# Changing a nanobody against a cyanobacterial lysozyme

The starting design is a nanobody of 115 residues, modelled against a lysozyme from Cyanobacteriota. The target sequence may be just one domain of that protein.

Target: MQVSQNCLDLIKKWEGFSLNAYIDPVGIATIGYGSIRYPNGEKVRLGDRISERDAEGYLGFECKKIALEISKLIKVPVNQNQFDALVSFSYVRLVG

Starting nanobody: QVQLVESGGGLVQAGGSLRLSCAASGFTSPPKSMAWYRQAPGKEREWVAAINANTGETKYADSVKGRFTISRDNAKNTVYLQMNSLKPEDTAVYYCYVKAGGEYWGQGTQVTVSA

A model of the two together, with the target as the first chain:
Amino acid sequence: MQVSQNCLDLIKKWEGFSLNAYIDPVGIATIGYGSIRYPNGEKVRLGDRISERDAEGYLGFECKKIALEISKLIKVPVNQNQFDALVSFSYVRLVG
Amino acid sequence: QVQLVESGGGLVQAGGSLRLSCAASGFTSPPKSMAWYRQAPGKEREWVAAINANTGETKYADSVKGRFTISRDNAKNTVYLQMNSLKPEDTAVYYCYVKAGGEYWGQGTQVTVSA
Repeated sequence: MQVSQNCLDLIKKWEGFSLNAYIDPVGIATIGYGSIRYPNGEKVRLGDRISERDAEGYLGFECKKIALEISKLIKVPVNQNQFDALVSFSYVRLVG
Repeated sequence: QVQLVESGGGLVQAGGSLRLSCAASGFTSPPKSMAWYRQAPGKEREWVAAINANTGETKYADSVKGRFTISRDNAKNTVYLQMNSLKPEDTAVYYCYVKAGGEYWGQGTQVTVSA
């Protein structure tokens, strides 16, 4: 099962877009739609700058990773809304 | 409406000190992060220092560590940059930055460090 656009839209609303890296409430450098790592595995650093297009790509990449991990853990059938909630909660908890 | 007002820039001799201030007002969402950036003539804007609006944790670019101190006044929603041991290469327009739902910039204040 894959995340829906509703999941991505919820995360975008919660995190907001940031072109420049900033310090999140727990002290982690954060950029875009709440990204703390780039797809190549490197951490976000203060002073980094990204486009909104790249931020959407990074959000999608991280959500796909989380969706794969959640699929391994699910022991019962879930509907799309339940799956999206699990992924969005996991994403928001990890990045802030 | 969000306003960021910088002050404290000027001309100073190398080795000297300046203190920049940025008064922030009009936010509908609480600030998450406050920072200073700078832009020297002909160069891209670069990050200098940041402070976590909740915990007060600070971080610095390598070029300014040990010389610059970012701080804030919780009661006035004001962020400061204490700049000590200034060098000619610190000459730049310094910009206040706040992340609070959106991203906000001040108009900049000129710092000129003479040899």

Residues are numbered sequentially along each chain, not by an antibody scheme. All structures and shifts in binding here come from computation, and none has been checked by measurement.

The nanobody sits mainly on a short target strand and the loops flanking it. Ser33, in its first binding loop (CDR1), rests against target Tyr22 and Ile23 and hydrogen bonds to the Ile23 backbone. In CDR2, Ala50, Asn52 and Lys59 gather around that same isoleucine. In CDR3, Tyr97 meets target Asn20, Lys99 meets target Ser18 and Tyr22, and Glu103 hydrogen bonds along the target loop from Ser18 to Asn20. Framework Trp47 lies against target Leu46 and Gly47.

1. Problem: What happens on changing the nanobody's asparagine 52 to valine and glutamate 103 to asparagine? Solution: Computed binding drops sharply. Asn52 had hydrogen bonded to the backbone of target Asp24 and Pro25, and Glu103 to target Ser18, Leu19 and Asn20. The variant cannot be placed reliably on the target. Losing those bonds is a plausible cause, but neither change can be singled out.

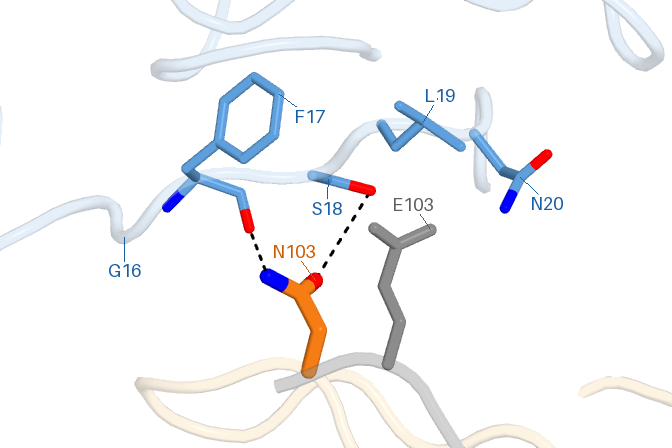
Glutamate 103 to asparagine, with the old side chain in gray, the new one in orange and target Gly16 through Asn20 in blue. Dashes in these pictures mark polar contacts in a single prediction; the description keeps to bonds found in a majority of the models.

2. Problem: Does changing asparagine 54 to serine, in CDR2, make a difference? Solution: Computed binding stays about level, and the change is not kept. Both small polar side chains only graze target Pro25, so there seems little to gain or lose.

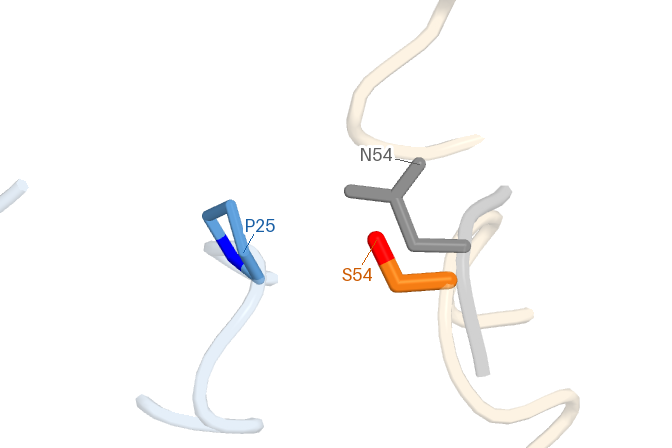
Asparagine 54 to serine, beside target Pro25.

3. Problem: How does the design fare with proline 31 to isoleucine, in CDR1? Solution: By the model, it is less likely to bind than the start. Neither residue keeps a steady contact with the target, so contacts do not explain this. Proline restricts the backbone and may help hold the loop in shape.

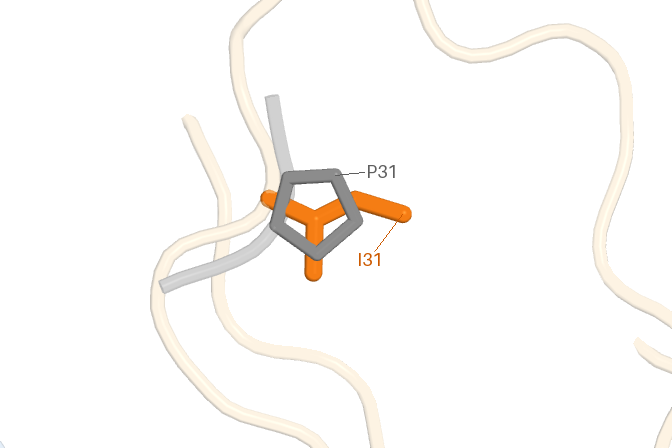
Proline 31 to isoleucine, with no target residue near enough to be drawn.

4. Problem: What about isoleucine 51 to leucine, in CDR2? Solution: Predicted binding is essentially unchanged, and the start remains the best design so far. These hydrophobic residues are the same size, and each only brushes target Ile23.

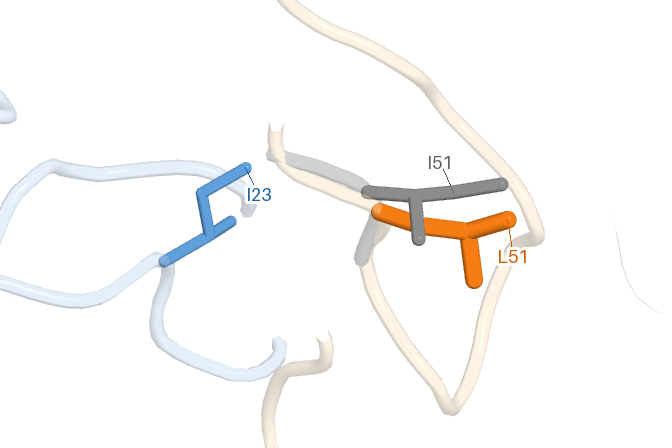
Isoleucine 51 to leucine, near target Ile23.

5. Problem: What comes of pairing serine 33 to glutamate with asparagine 52 to alanine? Solution: Computed binding goes down. Glu33 retains serine's contacts with target Tyr22 and Ile23, though it brings more bulk and a charge. Ala52 still touches target Ile23 but gives up the hydrogen bonds to the backbone of Asp24 and Pro25. Either change could be responsible.

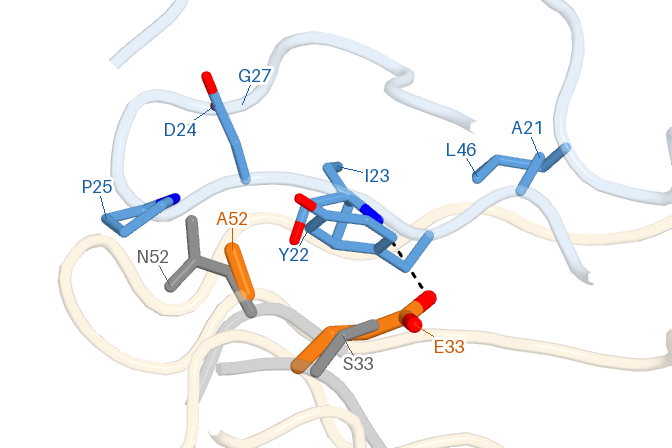
Serine 33 to glutamate and asparagine 52 to alanine, along target Ala21 through Pro25.

6. Problem: And serine 33 to alanine, on its own? Solution: The model finds this variant far less likely to bind and gives it no dependable position on the target. Alanine is serine without the hydroxyl, which suggests that this group matters, probably through the hydrogen bond to the backbone of target Ile23.

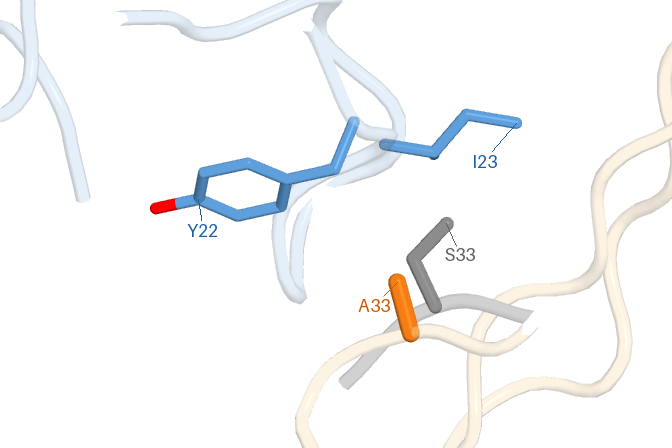
Serine 33 to alanine, next to target Tyr22 and Ile23.

7. Problem: What does lysine 99 to phenylalanine do in CDR3? Solution: Computed binding goes up, making this the best design so far, and Phe99 is carried forward. Like lysine, it lies against target Ser18 and Tyr22, but a flat aromatic ring probably suits the tyrosine better than a flexible, charged chain. Nanobody Gly101 gains a backbone hydrogen bond with target Phe17, and nanobody Lys32 now meets target Pro25, while Glu103 stops leaning on target Leu19.

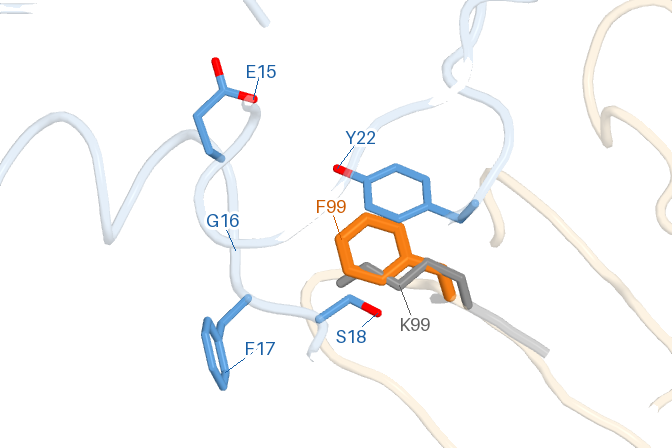
Lysine 99 to phenylalanine, with target Glu15 through Ser18 and Tyr22.

8. Problem: What follows from asparagine 52 to alanine together with glycine 102 to lysine? Solution: The variant is more likely to bind, by the model, so both changes join the best design so far. Ala52 loses asparagine's hydrogen bonds but touches target Pro25 as well as Ile23. Nanobody Asn54 and Thr55 gain backbone hydrogen bonds with that proline, and Thr55 settles against target Val26. Lys102, like the glycine, only skims target Phe17. A smaller residue at 52 may let CDR2 draw closer, although neither change is tested alone.

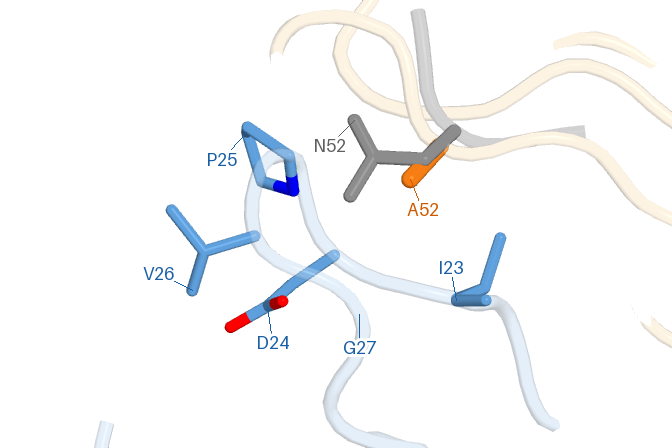
Asparagine 52 to alanine, beside target Ile23 through Gly27.

9. Problem: How does CDR2 take alanine 50 to tryptophan plus glutamate 57 to serine? Solution: Computed binding falls far below that of the best design so far. Trp50 reaches target Leu46 in addition to Ile23, while Ser57 loses glutamate's faint contacts with target Ile23, Val26 and Gly27. Nanobody Tyr37 picks up target Asn20, but Ser33 loses its hold on target Tyr22 and Ile23. The large ring may wedge the surfaces apart, though the serine could contribute too.

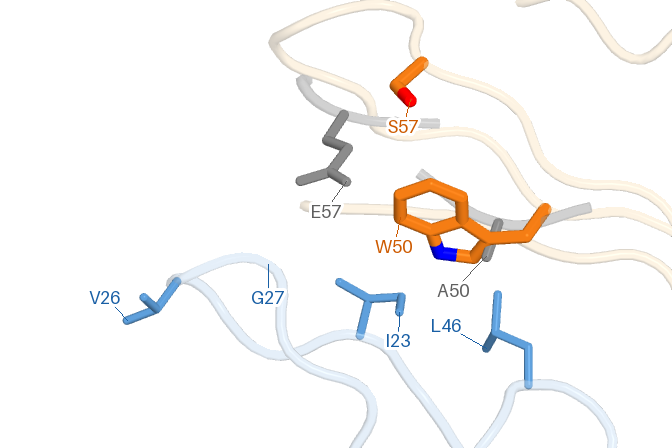
Alanine 50 to tryptophan and glutamate 57 to serine, with target Ile23, Val26, Gly27 and Leu46.

10. Problem: What is the effect of glutamate 103 to leucine, in CDR3? Solution: Binding becomes much less likely by the model, which finds no convincing arrangement for the complex. Glu103 had hydrogen bonded to target Ser18 and Asn20 and to the backbone of Leu19 and Asn20. A carboxylate can accept several such bonds at once and leucine's side chain can accept none, so the change probably removes an anchor.

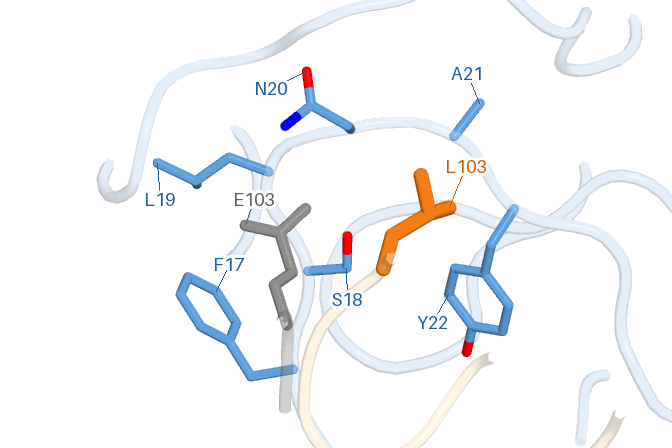
Glutamate 103 to leucine, facing target Phe17 through Tyr22.

11. Problem: What if serine 33 to glutamate is the only change to the best design so far? Solution: There is a large fall in computed binding. Glu33 still touches target Tyr22 and Ile23 and bonds to the Ile23 backbone, but nanobody Asn54 loses its backbone bond with target Pro25. The longer, charged side chain may fit only at a cost to its surroundings, which could also account for variant 5.

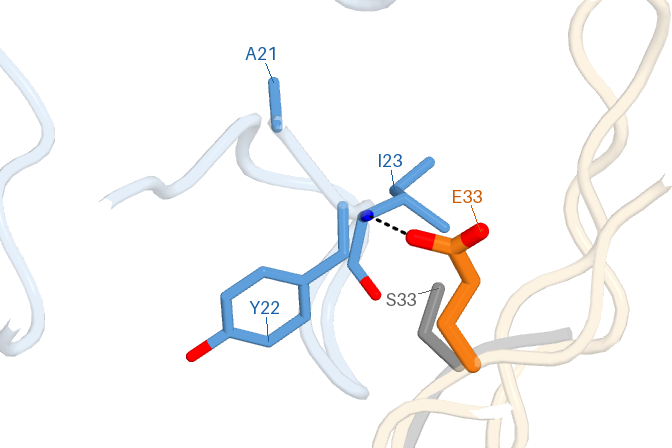
Serine 33 to glutamate, by target Ala21, Tyr22 and Ile23.

12. Problem: Where does glutamate 57 to arginine, combined with glutamate 103 to leucine, leave the design? Solution: Computed binding goes steeply down, and no reliable placement emerges. Glu57 had only light contact with target Ile23, Val26 and Gly27, whereas Glu103 held the target loop from Ser18 to Asn20. Leu103 alone gives a similar result in variant 10, so little can be learned about the arginine.

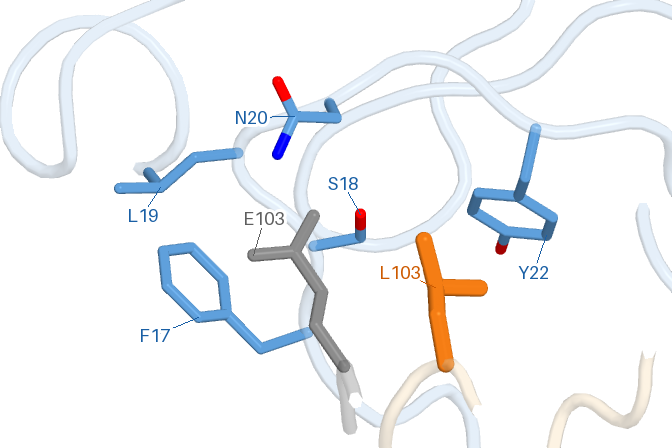
Glutamate 103 to leucine, with target Phe17 through Asn20 and Tyr22.

13. Problem: What happens with phenylalanine 99 to lysine, restoring the starting residue? Solution: The model makes this variant much less likely to bind. In the best design so far, Phe99 spans target Gly16, Phe17, Ser18 and Tyr22, and lysine reaches only Ser18 and Tyr22. Nanobody Gly101 also loses its backbone bond with target Phe17, and Glu103 no longer presses against target Asn20. The ring appears to help seat its CDR3 neighbours.

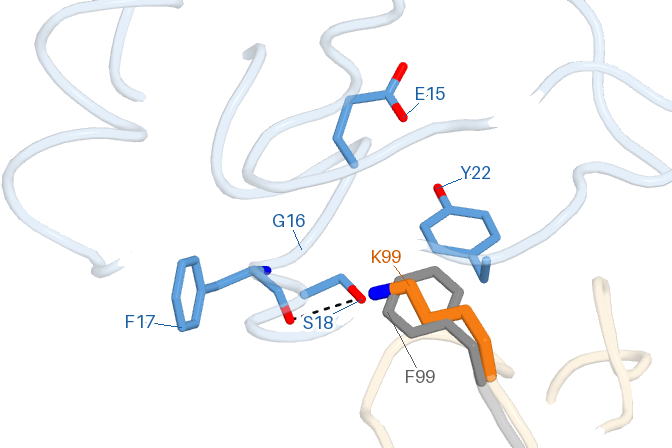
Phenylalanine 99 to lysine, near target Glu15 through Ser18 and Tyr22.

14. Problem: How do serine 33 to alanine and glycine 101 to aspartate fare together? Solution: Computed binding declines by a wide margin. Ala33 keeps target Tyr22 but loses Ile23, hydrogen bond included. Asp101 merely grazes target Gly16 and Phe17, without glycine's backbone bond. Nanobody Ala52 parts from target Pro25, while Tyr37 gains target Asn20. Ala33 is already costly in variant 6, so the aspartate's share is uncertain.

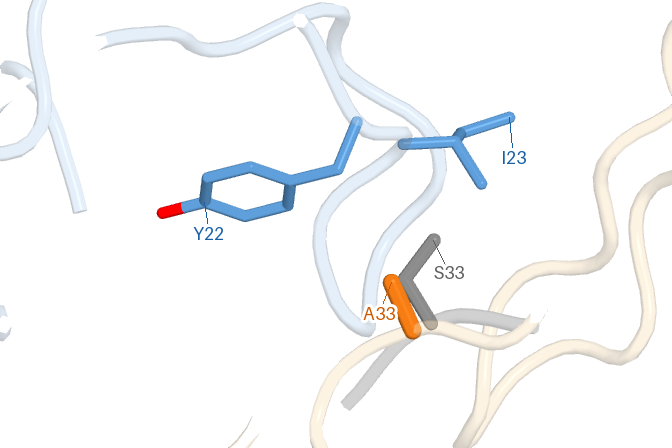
Serine 33 to alanine, alongside target Tyr22 and Ile23.

15. Problem: What results from lysine 32 to tyrosine in CDR1 with isoleucine 51 to glutamate in CDR2? Solution: Computed binding holds roughly steady, and neither change is kept. Tyr32 lacks lysine's contact with target Pro25, and Glu51, like isoleucine, hardly meets target Ile23. Nanobody Ser33 trades its contact with target Tyr22 for a bond to the Asp24 backbone, Tyr97 picks up target Tyr22, and Ala52 leaves target Pro25. These gains and losses may cancel.

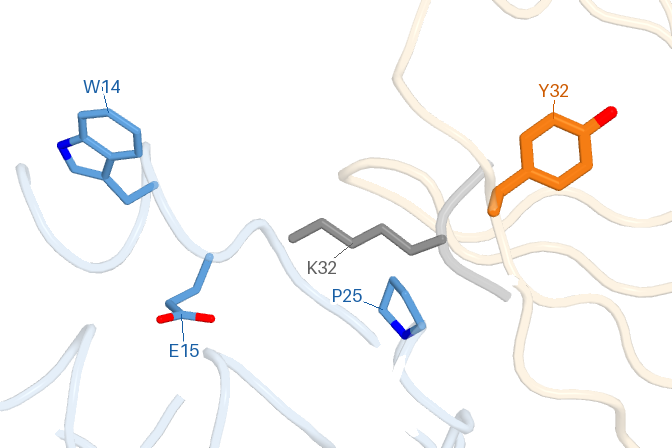
Lysine 32 to tyrosine, with target Trp14, Glu15 and Pro25.

16. Problem: How does phenylalanine 99 to isoleucine compare with the best design so far? Solution: It is far less likely to bind, by the model. Ile99 retains target Tyr22 but loses Gly16, Phe17 and Ser18. Nanobody Tyr97 and Glu103 give up their hydrogen bonds to target Ser18 and gain bonds to the backbone of Asn20 and Phe17, respectively, while Ala52 loses target Pro25. Hydrophobicity alone seems insufficient here, and the ring's reach and flatness probably matter.

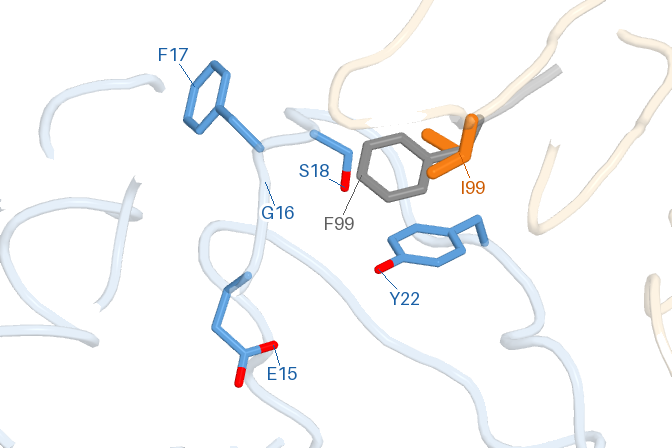
Phenylalanine 99 to isoleucine, beside target Glu15 through Ser18 and Tyr22.

The best design overall is variant 8, which carries lysine 99 to phenylalanine, asparagine 52 to alanine and glycine 102 to lysine. Its computed binding is far above that of the start, and its interface is predicted with moderate confidence.

Final nanobody: QVQLVESGGGLVQAGGSLRLSCAASGFTSPPKSMAWYRQAPGKEREWVAAIAANTGETKYADSVKGRFTISRDNAKNTVYLQMNSLKPEDTAVYYCYVFAGKEYWGQGTQVTVSA

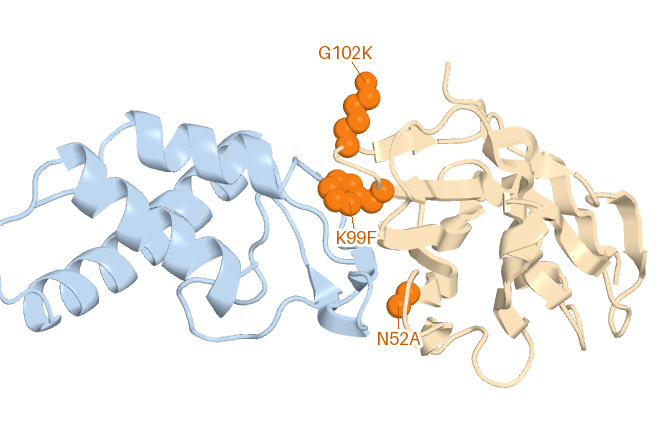
The whole final complex, with the target in pale blue, the nanobody in pale orange and the side chains that differ from the start as orange spheres.

So what does this target want from a binder? The predictions favor hydrogen bonds to its exposed backbone, supported by close packing around its Tyr22, Ile23 and Pro25. Three nanobody positions stand out: a small hydroxyl-bearing serine at 33 for the backbone of target Ile23, an aromatic phenylalanine at 99 to span target Gly16 through Ser18 and Tyr22, and a glutamate at 103 to bond along target Ser18 through Asn20.

Around these, the favored design has small alanines at 50 and 52, backbone bonds from Asn54, Thr55 and Gly101, and Trp47 and Lys59 against target Leu46. This evidence is less direct, since positions 50, 52, 101 and 102 change only in pairs, and 47, 55 and 59 are never varied. Positions 32, 51 and 54 tolerate the changes tried.

The predictions argue against alanine or glutamate at 33, lysine or isoleucine at 99, leucine at 103, isoleucine in place of Pro31, and probably a bulky ring at 50.